Student: The target is a putative flavin-nucleotide-binding protein from bacteria.

Target sequence: MTVGLLTPEVAAEIDSAVLCWMATSDDAGRPSVSPKEMFLVYDAERLLIAEIASPRSMRNVRQNAQVCVSVLDIFLQRGHKMEGTCRIVSPEDADFEELSAPLQEMAGSFEVRHVFELTVTRLTPILAPSYVKHPERTEAYFRENAYQAYGVRPVDGQ

Starting nanobody, numbered sequentially along the chain: QVQLVESGGGLVQAGDSLRLSCAASGRLPGARSMGWFRQAPGKERERVASIGWGGGIADYADSVKGRFTISRDNAKRTLYLQMNTLKPEDTAVYYCAARGPLGGYYWGQGTQVTVSS

Predicted complex (target, then binder):
């Protein structure tokens, strides 16, 4: 059963993530997790990830199309896991130009060689326990707590 | 050096429609979404609508739902805002924006929309 689709709220969360983490495995079940920087929500069902130089991810998806992609906001300590079936879209496929164009815009001078098209069939929240135990806490609370924990501040004039 | 340039603003009567356009002068590396914001005199800038870079998911402020439609033509790198059934309270400077991770924005210069009763 499909649990949730990429709603506007989830899409905004994904749009705010610097990296997604693409988990793949080979036909023997050997896992690999790669960070990807160039990705976007294409519609309510699909996440697209640019393939620029990802030989292990390519090899694994060819052997096993089941993929999990996660995003996380480290300041708010929340995100989502997206599970589903990944298709490799190659330049000879009829839809390559359509699917790669927005990724190529994002990638600038780097060539998008293929597109990983993830059809999301399961969406699972990643939440720090504090969201459950202390629902009254605000985003400002979580950001300030993270700033203190990481020893950082938003950049202001000194 | 990328610029966002809005067009299509103007003076209209209540009930009229307008279509705003926003063109980017080049690629917007790192952008993940685009949107329209507006600022009326004496008020804070507010989000009107946003759309993901892929063009398939839009979100709207409650005050404009059902009246405004955001869309993006990926081939032309152009963002649109179709504004139907305009009301005097829609009067504002409308800004095109693009956003990447961590909330950074590219902003246009703004275009004035004035709706008279």
């Amino acid at each position: 059963m499909t649990v949730g689709l990429l709603t506007p709220e989830v899409a905004a969360e994904i749009d705010s993530a610097v990296l997604c983490w693409m988990a793949t495995s080979d036909d023997a079940g050997r896992p690999s997790v790669s960070p990807k920087e160039m990705f976007l929500v294409y519609d309510a069902e699909r996440l697209l990830i640019a393939e620029i130089a990802s030989p292990r991810s390519m090899r694994n998806v060819r052997q096993n199309a089941q993929v999990c992609v996660s995003v996380l906001d480290i300041f708010l300590q929340r995100g989502h896991k997206m599970e589903g079936t990944c298709r490799i879209v190659s330049p000879e496929d009829a839809d390559f130009e359509e699917l790669s164009a927005p990724l190529q815009e994002m990638a600038g001078s780097f060539e998008v060689r293929h597109v990983f098209e993830l059809t999301v069939t399961r969406l699972t929240p990643i939440l720090a326990p504090s969201y459950v135990k202390h629902p009254e806490r605000t985003e400002a609370y979580f950001r300030e707590n993270a700033y203190q924990a990481y020893g950082v501040r938003p950049v202001d004039g000194q | 050096q990328v610029q966002l340039v809005e067009s299509g603003g103007g003076l209209v009567q209540a009930g009229d429609s307008l279509r705003l356009s926003c063109a980017a002068s080049g690629r917007l590396p790192g952008a993940r979404s685009m949107g329209w914001f507006r600022q009326a005199p004496g008020k804070e800038r507010e989000r009107v609508a946003s759309i993901g870079w892929g063009g398939g998911i839009a979100d709207y402020a409650d005050s404009v739902k059902g009246r405004f439609t955001i869309s993006r033509d990926n081939a032309k790198r152009t963002l649109y805002l179709q504004m139907n059934t305009l009301k005097p309270e829609d009067t504002a400077v409308y800004y095109c924006a693009a956003r990447g991770p961590l909330g950074g924005y590219y902003w246009g210069q703004g275009t004035q929309v004035t709706v008279s009763s």

Tutor: All the structures and binding outcomes here are computed predictions, not measurements.

Student: What happens to affinity when G30S is introduced into the binder?

Tutor: Predicted affinity falls sharply. G30, in the binder's CDR1 loop, only grazes the target's M106, and with serine there is no reliable placement of the binder. So faint a contact doesn't explain the loss. Glycine allows backbone shapes that other residues resist, and the loop may depend on one.

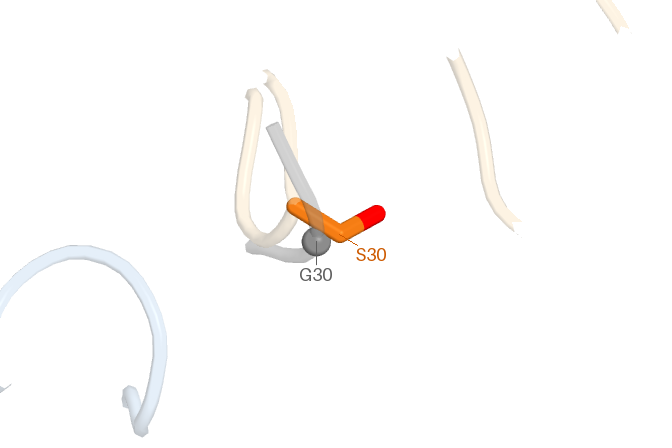
The G30S site, with no target residue near enough to draw; close-ups show old side chains in gray, new ones in orange and target residues in blue. In every panel, a dashed line is a polar contact in that particular model; the discussion ignores those that don't recur across predictions.

Student: Evaluate the effect of R32L+G56H.

Tutor: Computed affinity decreases greatly, and the binding pose becomes uncertain. R32 in CDR1 hydrogen-bonds to the target's backbone at D15, A17, V18 and E37, and lies against F39 and M106. Leucine's side chain cannot donate such bonds, which makes it a suspect. But G56 in CDR2 has its own backbone hydrogen bond with the target's Y42, and histidine could disturb that.

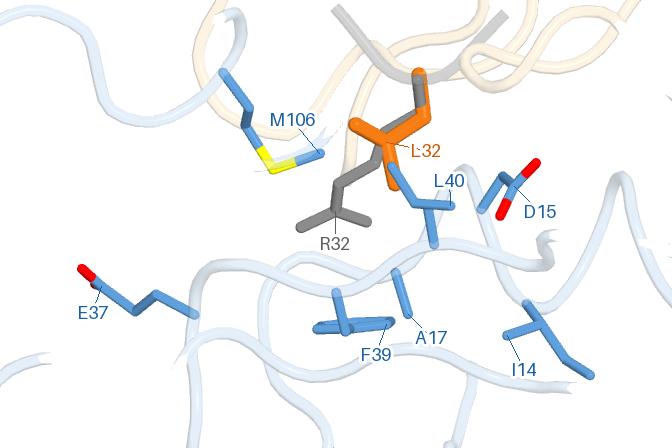
R32L, with the target's D15, A17, E37, F39 and M106.

Student: Would W53F be a step backward?

Tutor: No, it is a predicted step forward. W53 in CDR2 hydrogen-bonds to the backbone of the target's P102 and presses against E105 and M106, whereas phenylalanine only brushes L40 and P102. Elsewhere, the binder's L102 gains a backbone hydrogen bond with the target's S16, while R32 loses its bond to V18. The smaller ring may let the loops settle more comfortably. This becomes the best design so far.

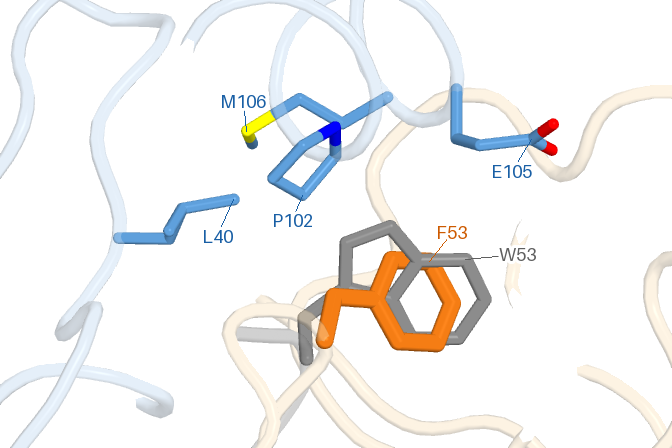
W53F, with the target's L40, P102, E105 and M106.

Student: Is R27T+G56E tolerated without loss of affinity?

Tutor: No, affinity is predicted to drop. R27 in CDR1 rests against the target's G108, while threonine merely skims E105. The binder's E56 gives up the backbone bond with Y42 and sits beside the target's D43, where like charges may repel. The framework residue R77 also loses its salt bridge to the target's E105. Either swap could be responsible, and neither is kept.

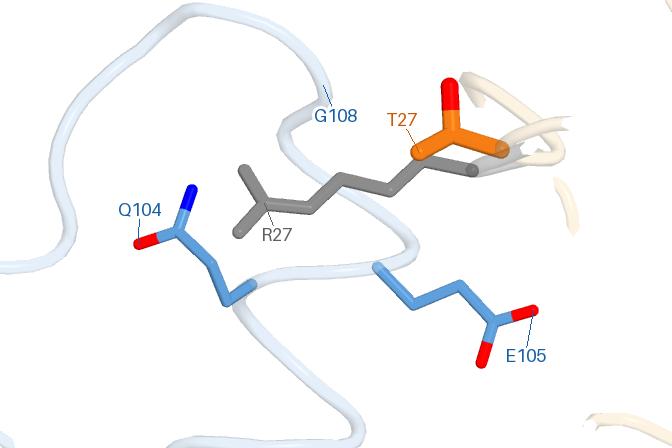
R27T, with the target's Q104, E105 and G108.

Student: What does L28D+S33D do to affinity?

Tutor: Modelled affinity falls steeply, with no dependable pose. Both positions are in CDR1: L28 has no steady target contact, and S33 just reaches the target's D15. Added negative charge could be unwelcome near this acidic surface, or could distort the loop, but the old contacts cannot settle that.

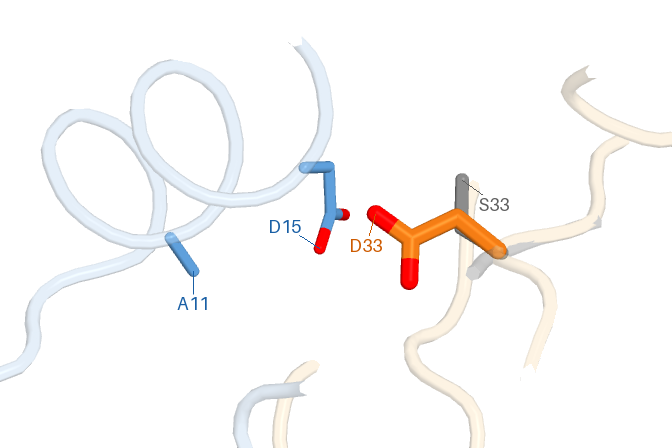
S33D, with the variant laid onto the earlier design's pose beside the target's A11 and D15.

Student: How do you evaluate G30L+G103Q?

Tutor: Predicted affinity decreases greatly, and the binder finds no convincing position. Neither G30 nor G103, in CDR3, holds a steady target contact in the best design so far. The result fits the idea that position 30 needs glycine for loop shape, though G103Q may contribute.

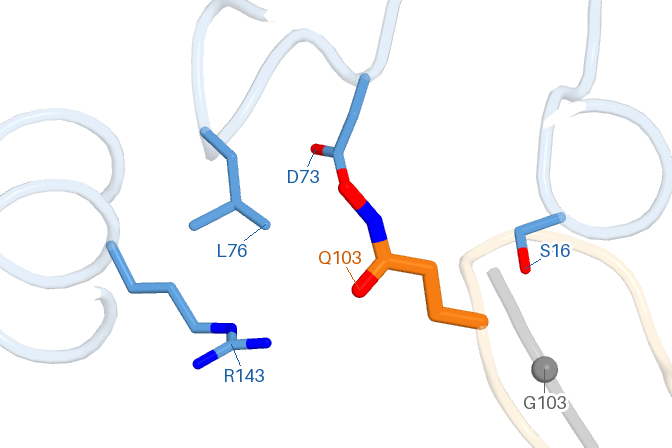
G103Q, with the target's S16, D73, L76 and R143.

Student: Would R32K+S33K set the binder back?

Tutor: Yes, predicted binding worsens greatly. In the best design so far, R32 hydrogen-bonds to the target's backbone at D15, A17, E37 and F39. Lysine keeps the charge but only the A17 bond, and K33 makes no lasting contact. The bond between the binder's L102 and the target's S16 also goes. Arginine's broad, flat tip can reach several backbone oxygens at once, so I infer that charge alone is insufficient, although S33K may share the blame.

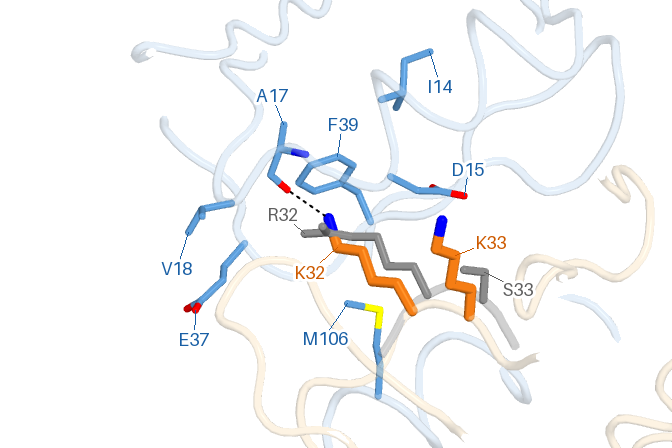
R32K+S33K, with the target's D15, A17, V18, E37 and F39.

Student: Can the binder take G54A+G100L without losing affinity?

Tutor: Yes, computed affinity is essentially unchanged. In CDR2, alanine's methyl group turns glycine's glancing contacts into packing against the target's Y42 and P102. In CDR3, L100 only grazes the target's D15, and neighboring R99 gains a hydrogen bond to S16. These additions bring no net benefit, so neither swap is carried forward.

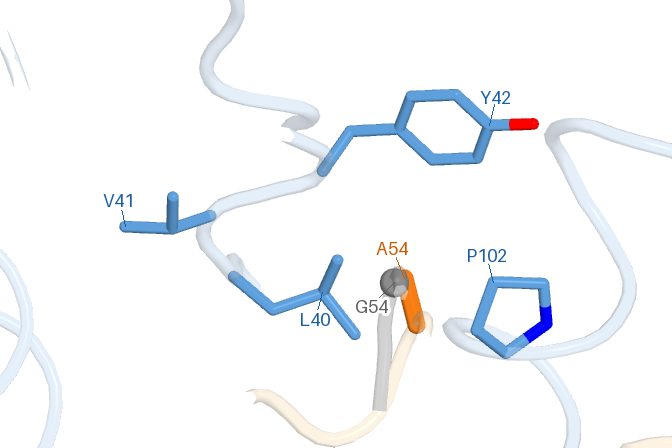
G54A, with the target's L40, V41, Y42 and P102.

Student: What happens to affinity with F53L+G54A?

Tutor: It is predicted to rise. Where phenylalanine makes only light contact, leucine settles against the target's L40 and E105, and A54 again meets Y42 and P102. A flexible, branched side chain beside a methyl group may fit this largely nonpolar patch better. Neither swap is tested alone, so the credit goes to the pair, which joins the best design so far.

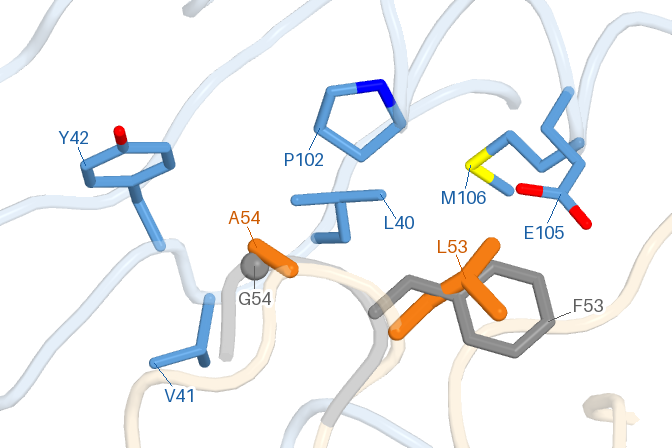
F53L+G54A, with the target's L40, Y42, P102 and E105.

Student: Evaluate the effect of I57V+A58V.

Tutor: There is no discernible effect on predicted affinity. The shorter valine at CDR2 position 57 keeps contact with the target's P8, A11 and D43 but loses L6, V41 and A44. Position 58 only brushes P8, before and after. The outer reach of isoleucine seems dispensable, but with nothing gained, I57 and A58 stay.

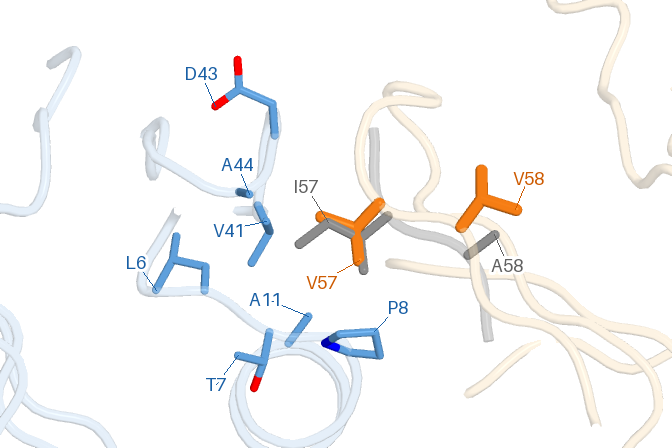
I57V+A58V, with the target's L6, P8, A11, V41, D43 and A44.

Student: Would L53P+I57V be a step backward?

Tutor: Yes, modelled binding worsens severely, leaving no trustworthy pose. Since I57V is tolerated alongside A58V, proline is the likelier cause. It removes the leucine that meets the target's L40 and E105, and its ring restricts the backbone, which could bend CDR2 out of shape.

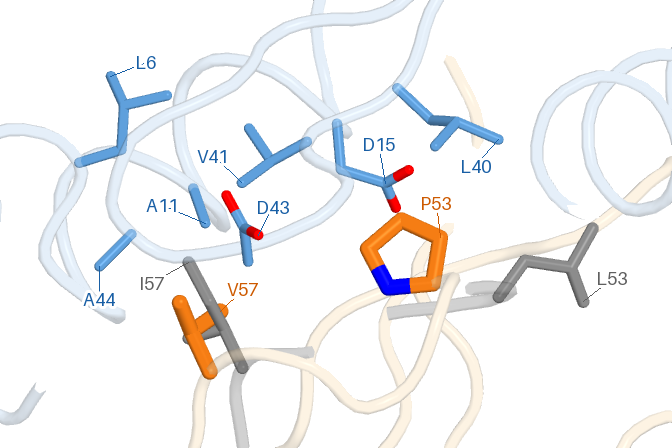
L53P+I57V, with the target's A11, D15, L40, V41 and D43.

Student: Is L53K+L102F tolerated?

Tutor: No, much of the predicted affinity is lost, and the pose is unresolved. Lysine puts a charge where the binder's L53 meets the target's nonpolar L40, and nearby E105 may not compensate. In CDR3, phenylalanine adds bulk where the binder's L102 lies against the target's V18. Either could spoil the fit.

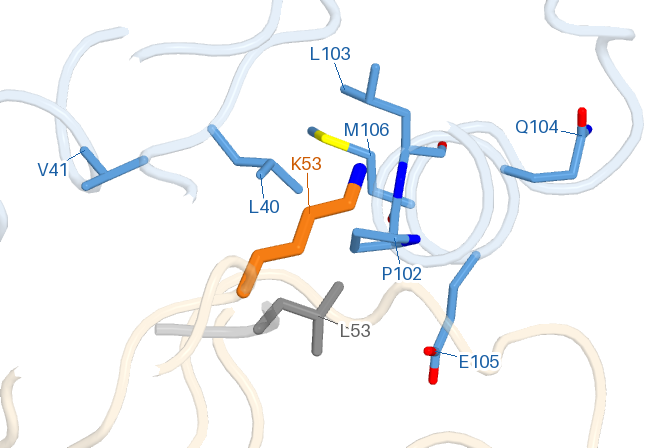
L53K, with the variant laid onto the earlier design's pose near the target's L40, P102, E105 and M106.

Student: How does affinity respond to R27D+L53F?

Tutor: It falls in the prediction. The binder's R27 lies along the target's Q104 and E105 and hydrogen-bonds to the backbone of G108. Aspartate keeps only a faint touch on G108 and brings negative charge toward E105. F53 meets L40 and E105 just as leucine does, so the contacts point toward R27D, though the swap at 53 may also cost something.

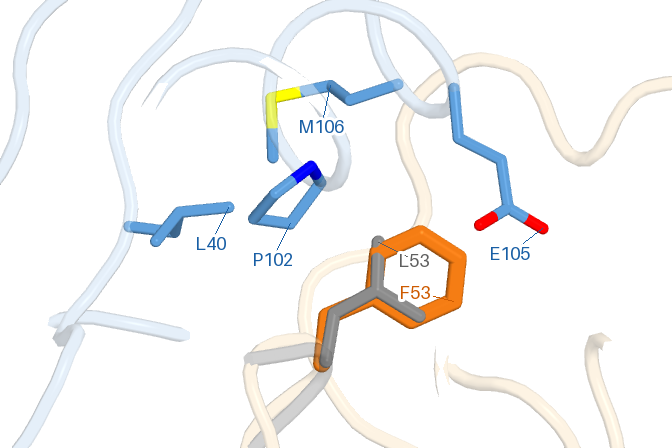
L53F, with the target's L40, P102, E105 and M106.

Student: What is your evaluation of R32Q+R99T?

Tutor: Expected affinity decreases sharply, and no credible pose emerges. Glutamine can donate hydrogen bonds, but it is shorter than arginine and uncharged, so it probably cannot reproduce R32's hold on the target's backbone. The binder's R99 only skims the target's S16, making it the weaker suspect, although two positive charges go at once.

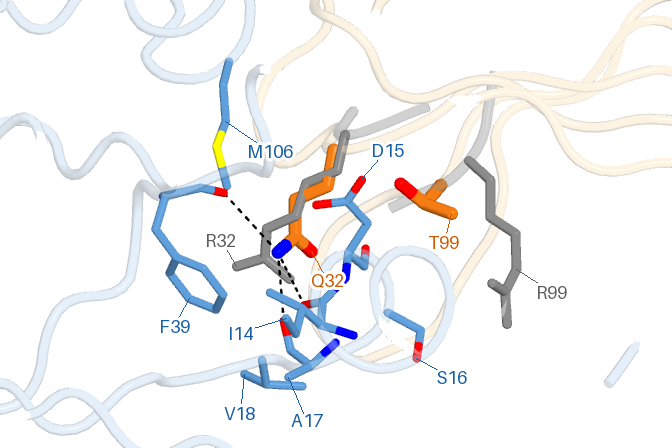
R32Q+R99T, with the target's D15, S16, A17, V18 and F39.

Student: Would L28Q be a backward move?

Tutor: Yes, predicted binding worsens. In the best design so far, L28 leans against the target's E105, and their backbones share a hydrogen bond. Glutamine retains only a slight touch, and the binder's R27 loses its Q104 and E105 contacts and its bond to G108. This stretch of CDR1 may shift as a unit.

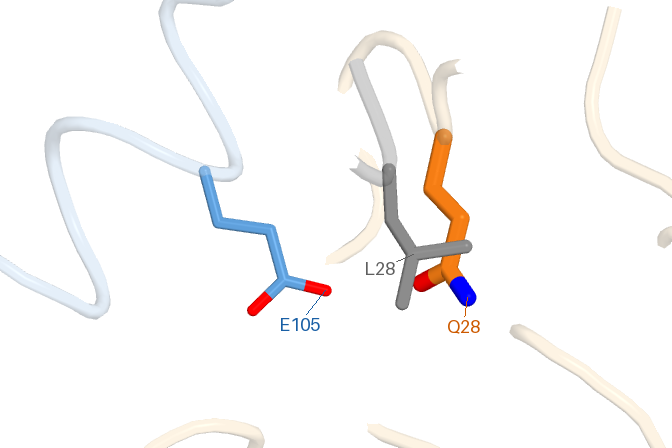
L28Q, with the target's E105.

Student: Is G56I+G104R tolerated without loss of affinity?

Tutor: Yes, and predicted affinity even improves. Isoleucine trades glycine's backbone bond with the target's Y42 for packing against Y42 and D43, without the charge that glutamate brings there. In CDR3, the binder's G104 has no steady contact, while arginine reaches the backbone of the target's Q158 with a hydrogen bond. These gains apparently outweigh some lost packing at the binder's L53 and I57. Their separate shares are unknown, and both swaps enter the best design so far.

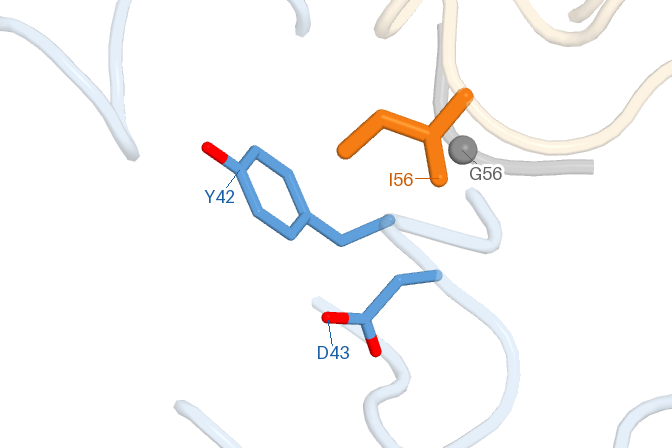
G56I, with the target's Y42 and D43.

Student: What happens to affinity when L28S is introduced?

Tutor: Computed affinity holds steady. Serine loses the backbone bond with the target's E105, and R27 sheds the same contacts as with L28Q, so those losses need not be costly. Here the binder's R72 gains a salt bridge to E105, L53 regains contact with it, and R99 bonds to the backbone of the target's A12. These may compensate, though the surrounding design also differs. L28 stays.

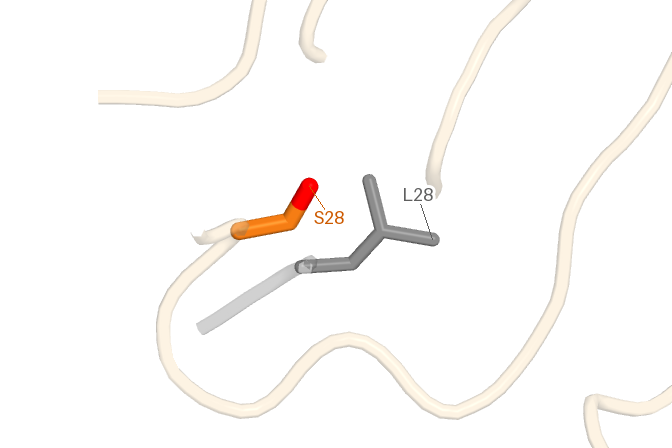
L28S, with the old binder laid onto the new pose and no target residue near enough to draw.

Student: Which design is best overall?

Tutor: The one carrying W53L+G54A+G56I+G104R relative to the start. Its predicted binding is far better, and its interface is modelled with confidence.

Final sequence: QVQLVESGGGLVQAGDSLRLSCAASGRLPGARSMGWFRQAPGKERERVASIGLAGIIADYADSVKGRFTISRDNAKRTLYLQMNTLKPEDTAVYYCAARGPLGRYYWGQGTQVTVSS

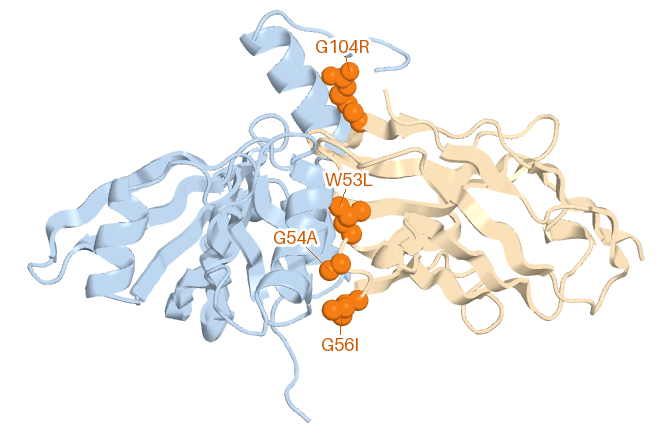
The final complex, with the target in pale blue, the binder in pale orange and side chains that differ from the start as orange spheres.

Student: What does this target want from a binder?

Tutor: In CDR1, the predictions favor arginine at 32, bonding to the target's backbone at D15, A17, E37 and F39, and glycine at 30. Every variant replacing either fares far worse, although R32 is never changed alone. The binder's R27 and R77 appear to suit the surface around the target's E105, and position 28 accepts leucine or serine.

In CDR2, they favor nonpolar side chains of moderate or small size: leucine at 53 near the target's L40, alanine at 54 against Y42 and P102, isoleucine at 56 against Y42 and D43, and isoleucine or valine at 57 against P8 and A11. In CDR3, the favored design sets P101 and L102 against the target's V18 and has arginine at 104 reaching Q158.

They disfavor tryptophan at 53 and, on the less certain evidence of paired swaps, proline or lysine there, along with acidic side chains facing the target's D15, D43 or E105.